Fitting a nanobody to the C-terminal end of CutA

The site on the bacterial cation tolerance protein CutA is the end of a helix and the short tail that follows it. It presents a glutamate and asparagines that need polar partners, exposed backbone that can form hydrogen bonds, and a greasy terminal isoleucine. A binder, here a nanobody, has to satisfy this mixed chemistry within a small area.

Target sequence: MTDKIVVLVTASNARECARIARHLLDKRLIACANLIPQVRSLYHWKGKIADEKECLMLLKSSRELLPTLQTEIEKLHSYSVPEIIALPIIDGSPNYLNWIAECVGASKI

Starting nanobody: EVQLVESGGGLVQAGESLRLSCAASGSTSHILKTGWYRQPPGKQREGVAAIFDWGKILYAESVKGRFAISKANAKNTVYLQMNSLRPEDTAVYYCKVSKRGVYYWGQGTQVTVSS

Predicted starting complex, target first:
């Protein structure tokens, strides 16, 4: 069982996603970010169904870093209550999972 | 493909110093981490020190203050300066690199510290 996670974050546009992703990479909080520049978000708001274009990003990291990720994303995000949801990675290629660990886990020799 | 060659081992007396070298050749781009590990006689291999490509350095508690890891990027070489050696430091010392999650090991170099 790996401790690696994928964190889903939406933002208003690709430029905001990239800005947040770069910050997280600079702080060694994620190994990579995949940006999906346009998703269509449908949701209830003020008695109507809103229909918005947003950017979705997939962040690869470890479970122990999730609280710090949440704090750092909230500091930069334009939304007051941003979508930040973590999914466990149940398994994956050992080399890729090792790479994630070493990109973010600088506590082991 | 990365090839690692360790050198600098030998027999020394307690309190003396040695400098180990780990020279990397082949496809050396994207090396994220280089570390030194040792296997004392009859024991499992243990981590000694590591240096990451962004400059972070880690040491085992047993060697802090005595050993120093450094790198010379122009030579693709990582060094382990071992000062104030003790008989307990006797081991085969191995270099390891991590490149995109793949590990490459050197052949090992013997360090023997006599009392």
């Amino acid at each position: 069982m790996t401790d690696k996670i994928v964190v889903l974050v939406t933002a208003s546009n690709a430029r905001e996603c990239a800005r947040i992703a770069r910050h997280l990479l600079d702080k060694r909080l994620i190994a990579c970010a995949n940006l999906i520049p346009q998703v269509r978000s449908l949701y209830h708001w003020k008695g109507k169904i809103a229909d918005e274009k947003e950017c979705l990003m997939l962040l690869k990291s470890s479970r122990e870093l999730l609280p710090t990720l949440q704090t750092e994303i909230e500091k930069l995000h334009s939304y007051s209550v941003p979508e930040i949801i973590a999914l466990p990675i149940i398994d994956g290629s050992p080399n890729y999972l090792n790479w994630i660990a070493e990109c973010v886990g600088a506590s082991k020799i | 493909e990365v090839q690692l060659v360790e050198s600098g081992g030998g027999l020394v007396q307690a309190g003396e110093s040695l400098r180990l070298s780990c020279a990397a050749s082949g496809s050396t781009s994207h090396i994220l981490k280089t570390g030194w590990y040792r296997q004392p006689p009859g024991k499992q291999r243990e981590g000694v020190a590591a240096i990451f490509d962004w400059g972070k350095i880690l040491y085992a508690e047993s060697v802090k203050g005595r050993f120093a890891i450094s790198k010379a990027n122009a030579k693709n070489t990582v060094y382990l300066q071992m000062n104030s050696l003790r008989p307990e430091d006797t081991a085969v010392y191995y270099c390891k690199v991590s490149k995109r999650g793949v590990y490459y090991w050197g052949q090992g170099t013997q360090v023997t510290v006599s009392s």

All structures and binding outcomes here come from computation, not measurement. Numbering runs sequentially along each chain, without an antibody numbering scheme. Target residues are labelled as such, and all others belong to the nanobody.

At the outset, Lys33 and Leu32 in CDR1 and Ser98 and Tyr103 in CDR3 gather around target Glu102. CDR2 and framework Tyr37 cover the target's tail, out to Ile109. Each step is compared with the parent sequence, the best design so far.

Step 1. K56Y, in CDR2, is expected to reduce affinity. Lys56 hydrogen-bonds to the backbone of target Ala106, whereas the tyrosine only rests against that residue. Leu58 also loses contact with target Ser107. In this setting the ring's packing apparently does not repay these losses, and the parent sequence stays.

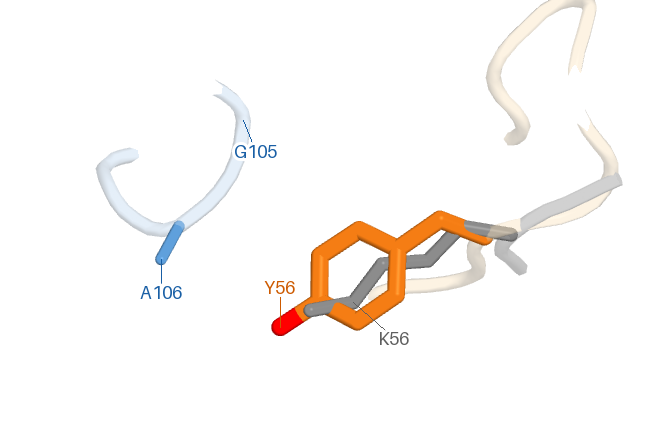
K56Y beside target Gly105 and Ala106, with the old side chain gray, the new one orange and target residues blue. Dashes in these pictures mark polar contacts in a single prediction; the text goes by what most predictions agree on, which may be fewer bonds.

Step 2. K56M with G101M is predicted to be harmful, and the variant has no reliable modelled placement. Methionine cannot reproduce the side-chain hydrogen bond of Lys56. It also adds bulk in CDR3, where Gly101 grazes target Asn95, Asn98 and Trp99. Either change could be responsible, and neither is kept.

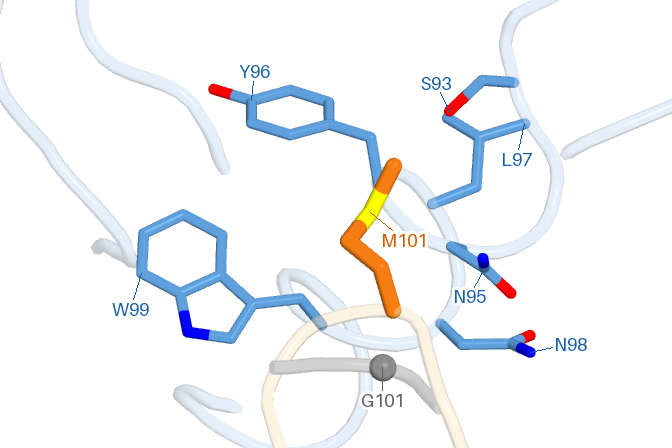
G101M laid onto the parent's pose, near target Asn95, Asn98 and Trp99.

Step 3. K33Y with F52V is expected to reduce affinity sharply, leaving the binding geometry uncertain. In the parent sequence, Lys33 forms a salt bridge with target Glu102, hydrogen-bonds to the backbone of target Lys108 and lies against target Ile109. Tyrosine removes its charge, while valine shortens the CDR2 side chain that covers target Ala106. The pair is discarded.

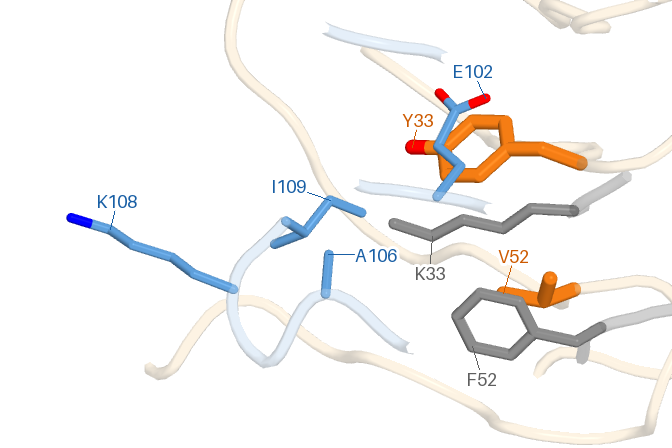
K33Y and F52V with target Glu102, Ala106, Lys108 and Ile109.

Step 4. F52H is predicted to be beneficial. Where phenylalanine leaned on target Ala106, histidine packs against target Glu102 and hydrogen-bonds to its backbone. A smaller ring with polar nitrogens plausibly suits the end of a helix, where backbone carbonyls lack partners. Although Leu58 loses its contact with target Lys108, this variant becomes the parent sequence.

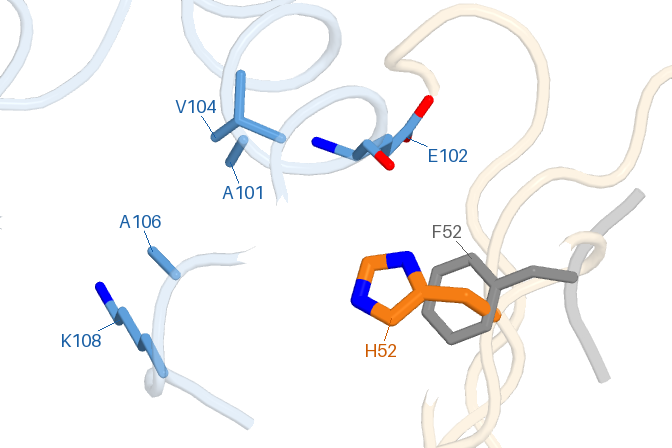
F52H among target Ala101, Glu102, Val104, Ala106 and Lys108.

Step 5. For L58W with Y59W, both in CDR2, the prediction is strongly deleterious, and no trustworthy pose emerges. Leu58 sits against target Ser107 and Ile109, while Tyr59 only brushes the latter. Adjacent indole rings may be too much bulk beside the tail, so both original residues remain.

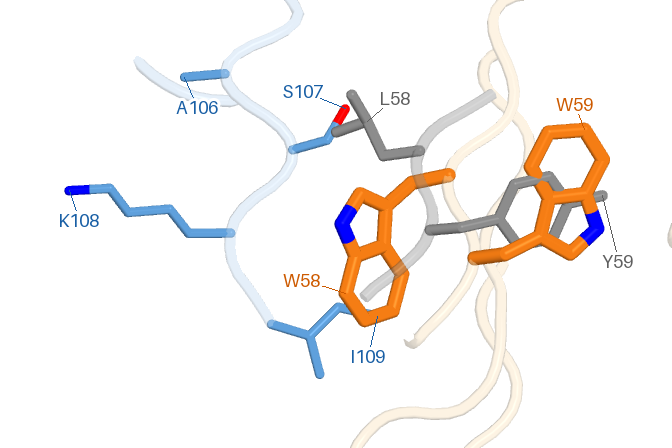
L58W and Y59W along the target's tail, from Ala106 to Ile109.

Step 6. G101Q is expected to reduce affinity greatly, and the model cannot place the variant with confidence. In the current parent sequence, the backbone of Gly101 hydrogen-bonds to target Asn98 and Glu102. So close an approach probably leaves no room for a side chain, or needs a backbone shape that favors glycine. Gly101 stays.

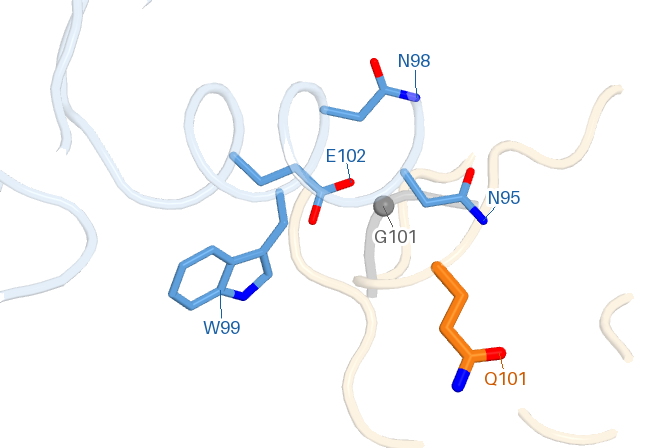
G101Q laid onto the parent's pose, beside target Asn95, Asn98, Trp99 and Glu102.

Step 7. A50E with Y103Q is predicted to be very harmful, with no dependable pose. Ala50 in CDR2 touches target Ile109, a hydrophobic neighbor that would be expected to suit a carboxylate poorly. Tyr103 both packs against and hydrogen-bonds to target Asn98, and glutamine lacks its flat ring. The effects cannot be separated, and both substitutions are dropped.

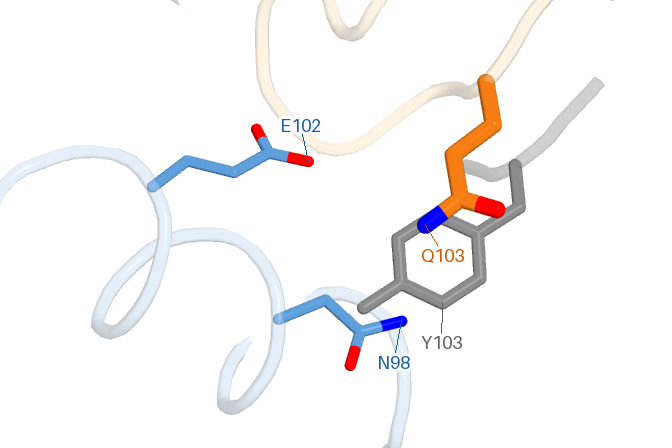
Y103Q near target Asn98 and Glu102.

Step 8. L58I with Y103A is predicted to be deleterious. Isoleucine keeps the leucine's contacts with target Ser107 and Ile109 and also reaches target Lys108. Alanine, however, gives up the tyrosine's hold on target Asn98 and makes no lasting contact. That loss is the likelier cause, though neither substitution is tested alone. The parent sequence is unchanged.

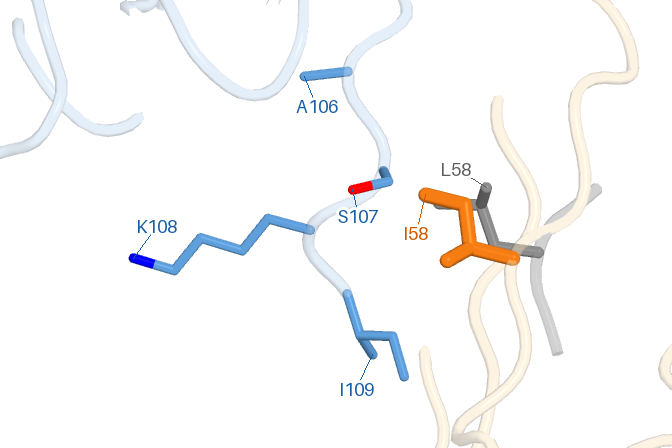
L58I against target Ala106, Ser107, Lys108 and Ile109.

Step 9. L32N with R100K is expected to enhance affinity. Asn32 packs against target Glu102, as the leucine did. In CDR3, Lys100 keeps the arginine's glancing contact with target Asn95 and Glu102 but not with target Trp99. An amide may be a better neighbor for a carboxylate, but the contacts do not explain the gain. Both substitutions enter the parent sequence.

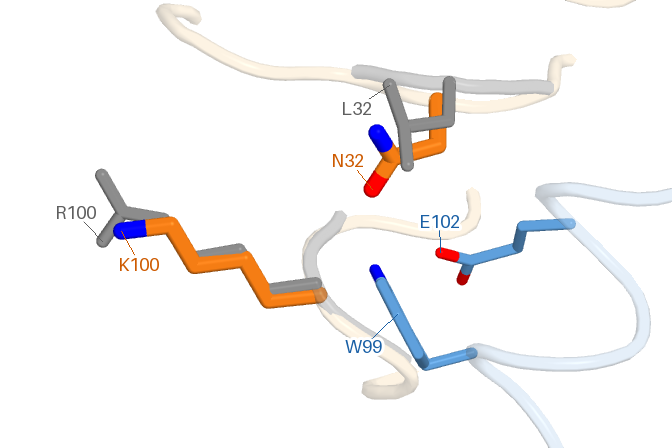
L32N and R100K near target Trp99 and Glu102.

Step 10. L58T is predicted to be harmful. Threonine still touches target Ile109 but no longer reaches target Ser107. Lys56 regains its hydrogen bond to the backbone of target Ala106, evidently without making up the difference. Leucine's longer, nonpolar side chain seems to span the tail better, and it is retained.

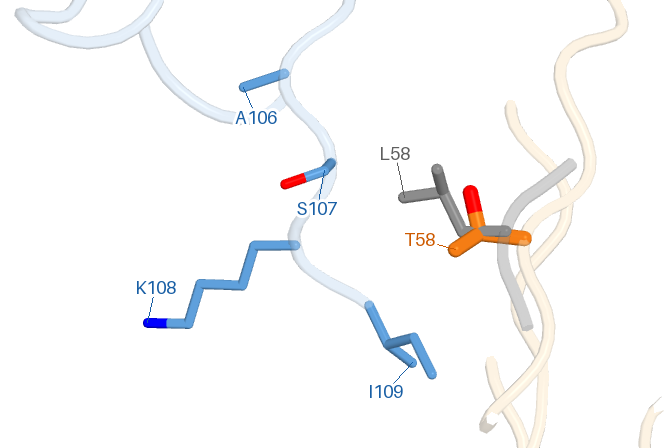
L58T beside the target's tail, from Ala106 to Ile109.

Step 11. With S98R and K100Q, a large drop in affinity is expected, and the pose becomes unreliable. Ser98 is tucked against target Glu102 and hydrogen-bonds to it, while Lys100 is peripheral. Arginine offers a complementary charge but may be too large for the space, and glutamine removes a charge nearby. Neither is adopted.

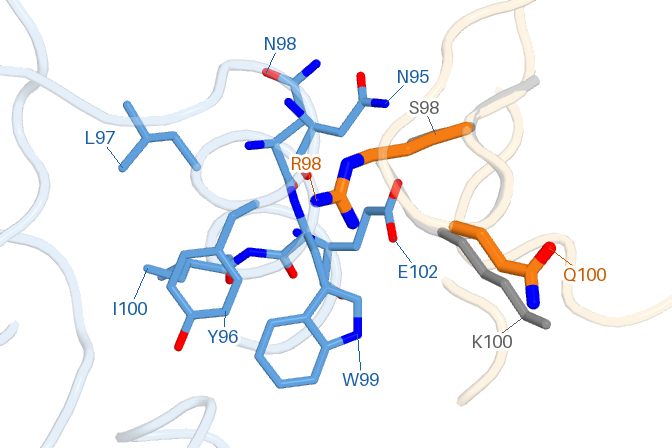
S98R and K100Q laid onto the parent's pose, by the target helix from Asn95 to Glu102.

Step 12. K56Y with S98G is predicted to be helpful. Lys56 now merely grazes target Gly105, whereas Tyr56 packs on it and hydrogen-bonds to the backbone of target Gly105 and Ala106. Gly98 gives up the serine's hydrogen bond and scarcely meets target Glu102. K56Y alone was unfavorable in step 1, so its value seems to depend on Gly98 or the intervening substitutions, unless S98G itself supplies the gain. Both are carried forward.

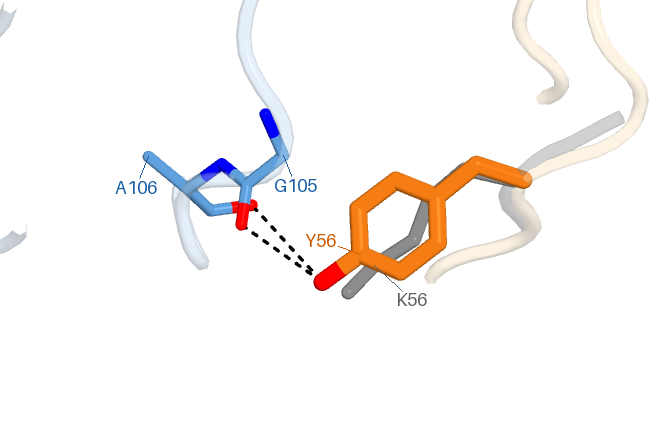
K56Y with target Gly105 and Ala106.

Step 13. K33E with Y103I is predicted to be highly deleterious, and no convincing placement is found. Glutamate cannot donate the hydrogen bond that Lys33 gives to the backbone of target Lys108, and it brings negative charge near target Glu102. Isoleucine lacks the hydroxyl and ring that Tyr103 presents to target Asn98. The parent sequence stands.

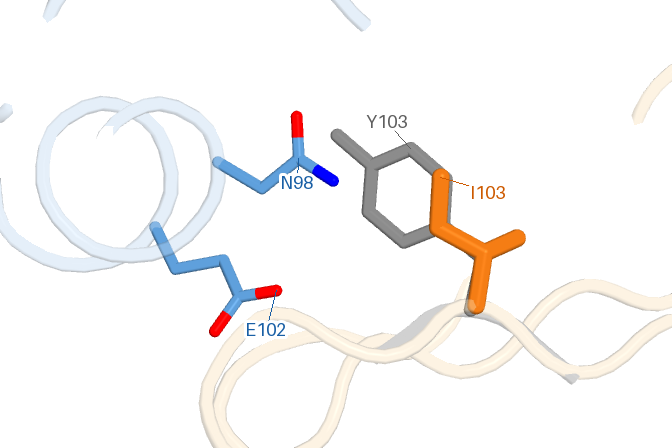
Y103I laid onto the parent's pose, near target Asn98 and Glu102.

Step 14. S29R with Y59V is predicted to be neutral. Position 29 in CDR1 makes no persistent contact as either serine or arginine, and Val59 skims target Ile109 just as the tyrosine did. Both positions appear to lie at the margin of the site. With nothing gained, the pair is left out.

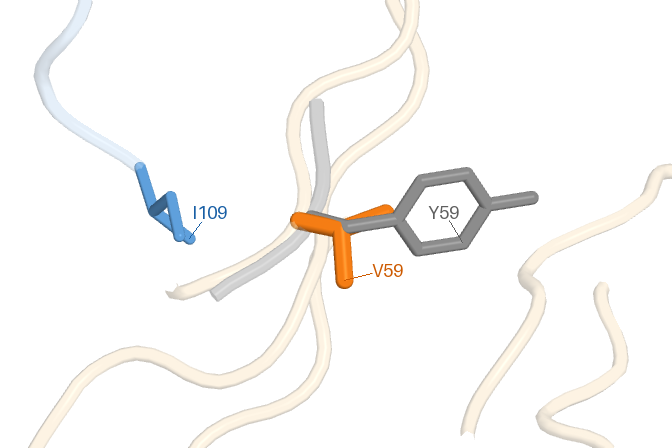
Y59V near target Ile109.

Step 15. N32Y with G101S is expected to lower affinity steeply, leaving the pose in doubt. Tyrosine puts a large ring where Asn32 meets target Glu102. Serine adds a side chain where the Gly101 backbone bonds to target Asn98 and Glu102. Even this small addition may be too much, in line with step 6, although Tyr32 could also be at fault. Both are rejected.

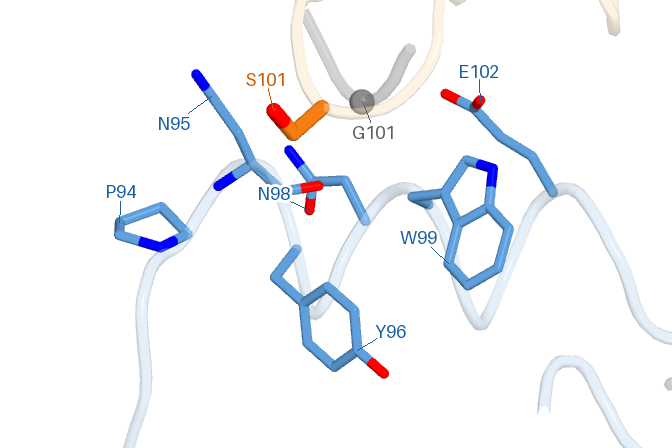
G101S laid onto the parent's pose, near target Asn95, Asn98, Trp99 and Glu102.

Step 16. Y56T with G98K is predicted to be severely harmful, and the variant finds no well-supported pose. Threonine is probably too short to replace the bonds from Tyr56 to the backbone of target Gly105 and Ala106. Lysine, like arginine in step 11, may crowd position 98 despite the opposite charge on target Glu102. The parent sequence is kept.

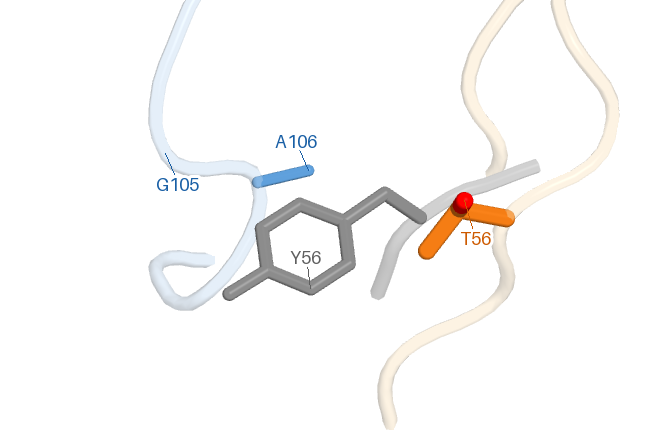
Y56T beside target Gly105 and Ala106.

Step 17. W54R with L58T is expected to reduce affinity substantially, again without a credible pose. Trp54 in CDR2 spreads across target Arg28, Glu102, Cys103 and Val104. Arginine would lose that broad surface and could repel target Arg28. L58T was already unfavorable in step 10, so the share due to W54R is uncertain. Neither is kept.

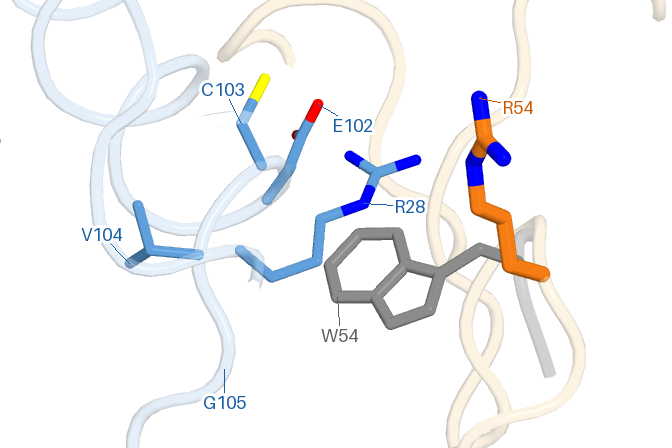
W54R laid onto the parent's pose, among target Arg28, Glu102, Cys103, Val104 and Gly105.

The best design is the one from step 12, which carries L32N, F52H, K56Y, S98G and R100K. Its predicted affinity is far better than that of the starting nanobody, and its modelled interface is moderately confident.

Final nanobody: EVQLVESGGGLVQAGESLRLSCAASGSTSHINKTGWYRQPPGKQREGVAAIHDWGYILYAESVKGRFAISKANAKNTVYLQMNSLRPEDTAVYYCKVGKKGVYYWGQGTQVTVSS

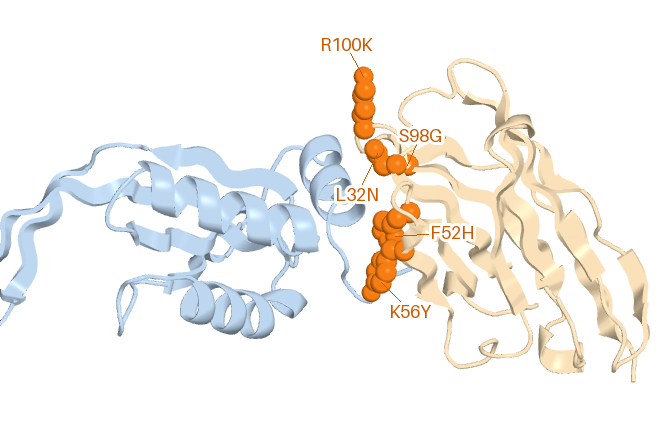
The final complex, with the target pale blue, the nanobody pale orange and side chains that differ from the start as orange spheres.

Against the target's helix, the predictions favor a close approach with small residues: glycine at 101 for backbone bonding, and glycine or serine at 98. Asn32 and His52 pack around target Glu102, although the histidine's hydrogen bond is absent from the final model. Tyr103 supplies a ring and a hydrogen bond for target Asn98, and Trp54 provides a broad surface where the helix ends.

Along the tail, they favor side chains that hydrogen-bond to the target's backbone: Lys33, Tyr37 and, in the final background, Tyr56. Nonpolar Ala50 and Leu58 cover target Ile109, while positions 29 and 59 appear more tolerant.

The predictions argue most directly against a side chain at 101 or threonine at 58. With less certainty, since the evidence comes from paired substitutions, they also disfavor long basic residues at 98, acidic residues at 33 or 50, and removing the aromatic rings at 54 or 103.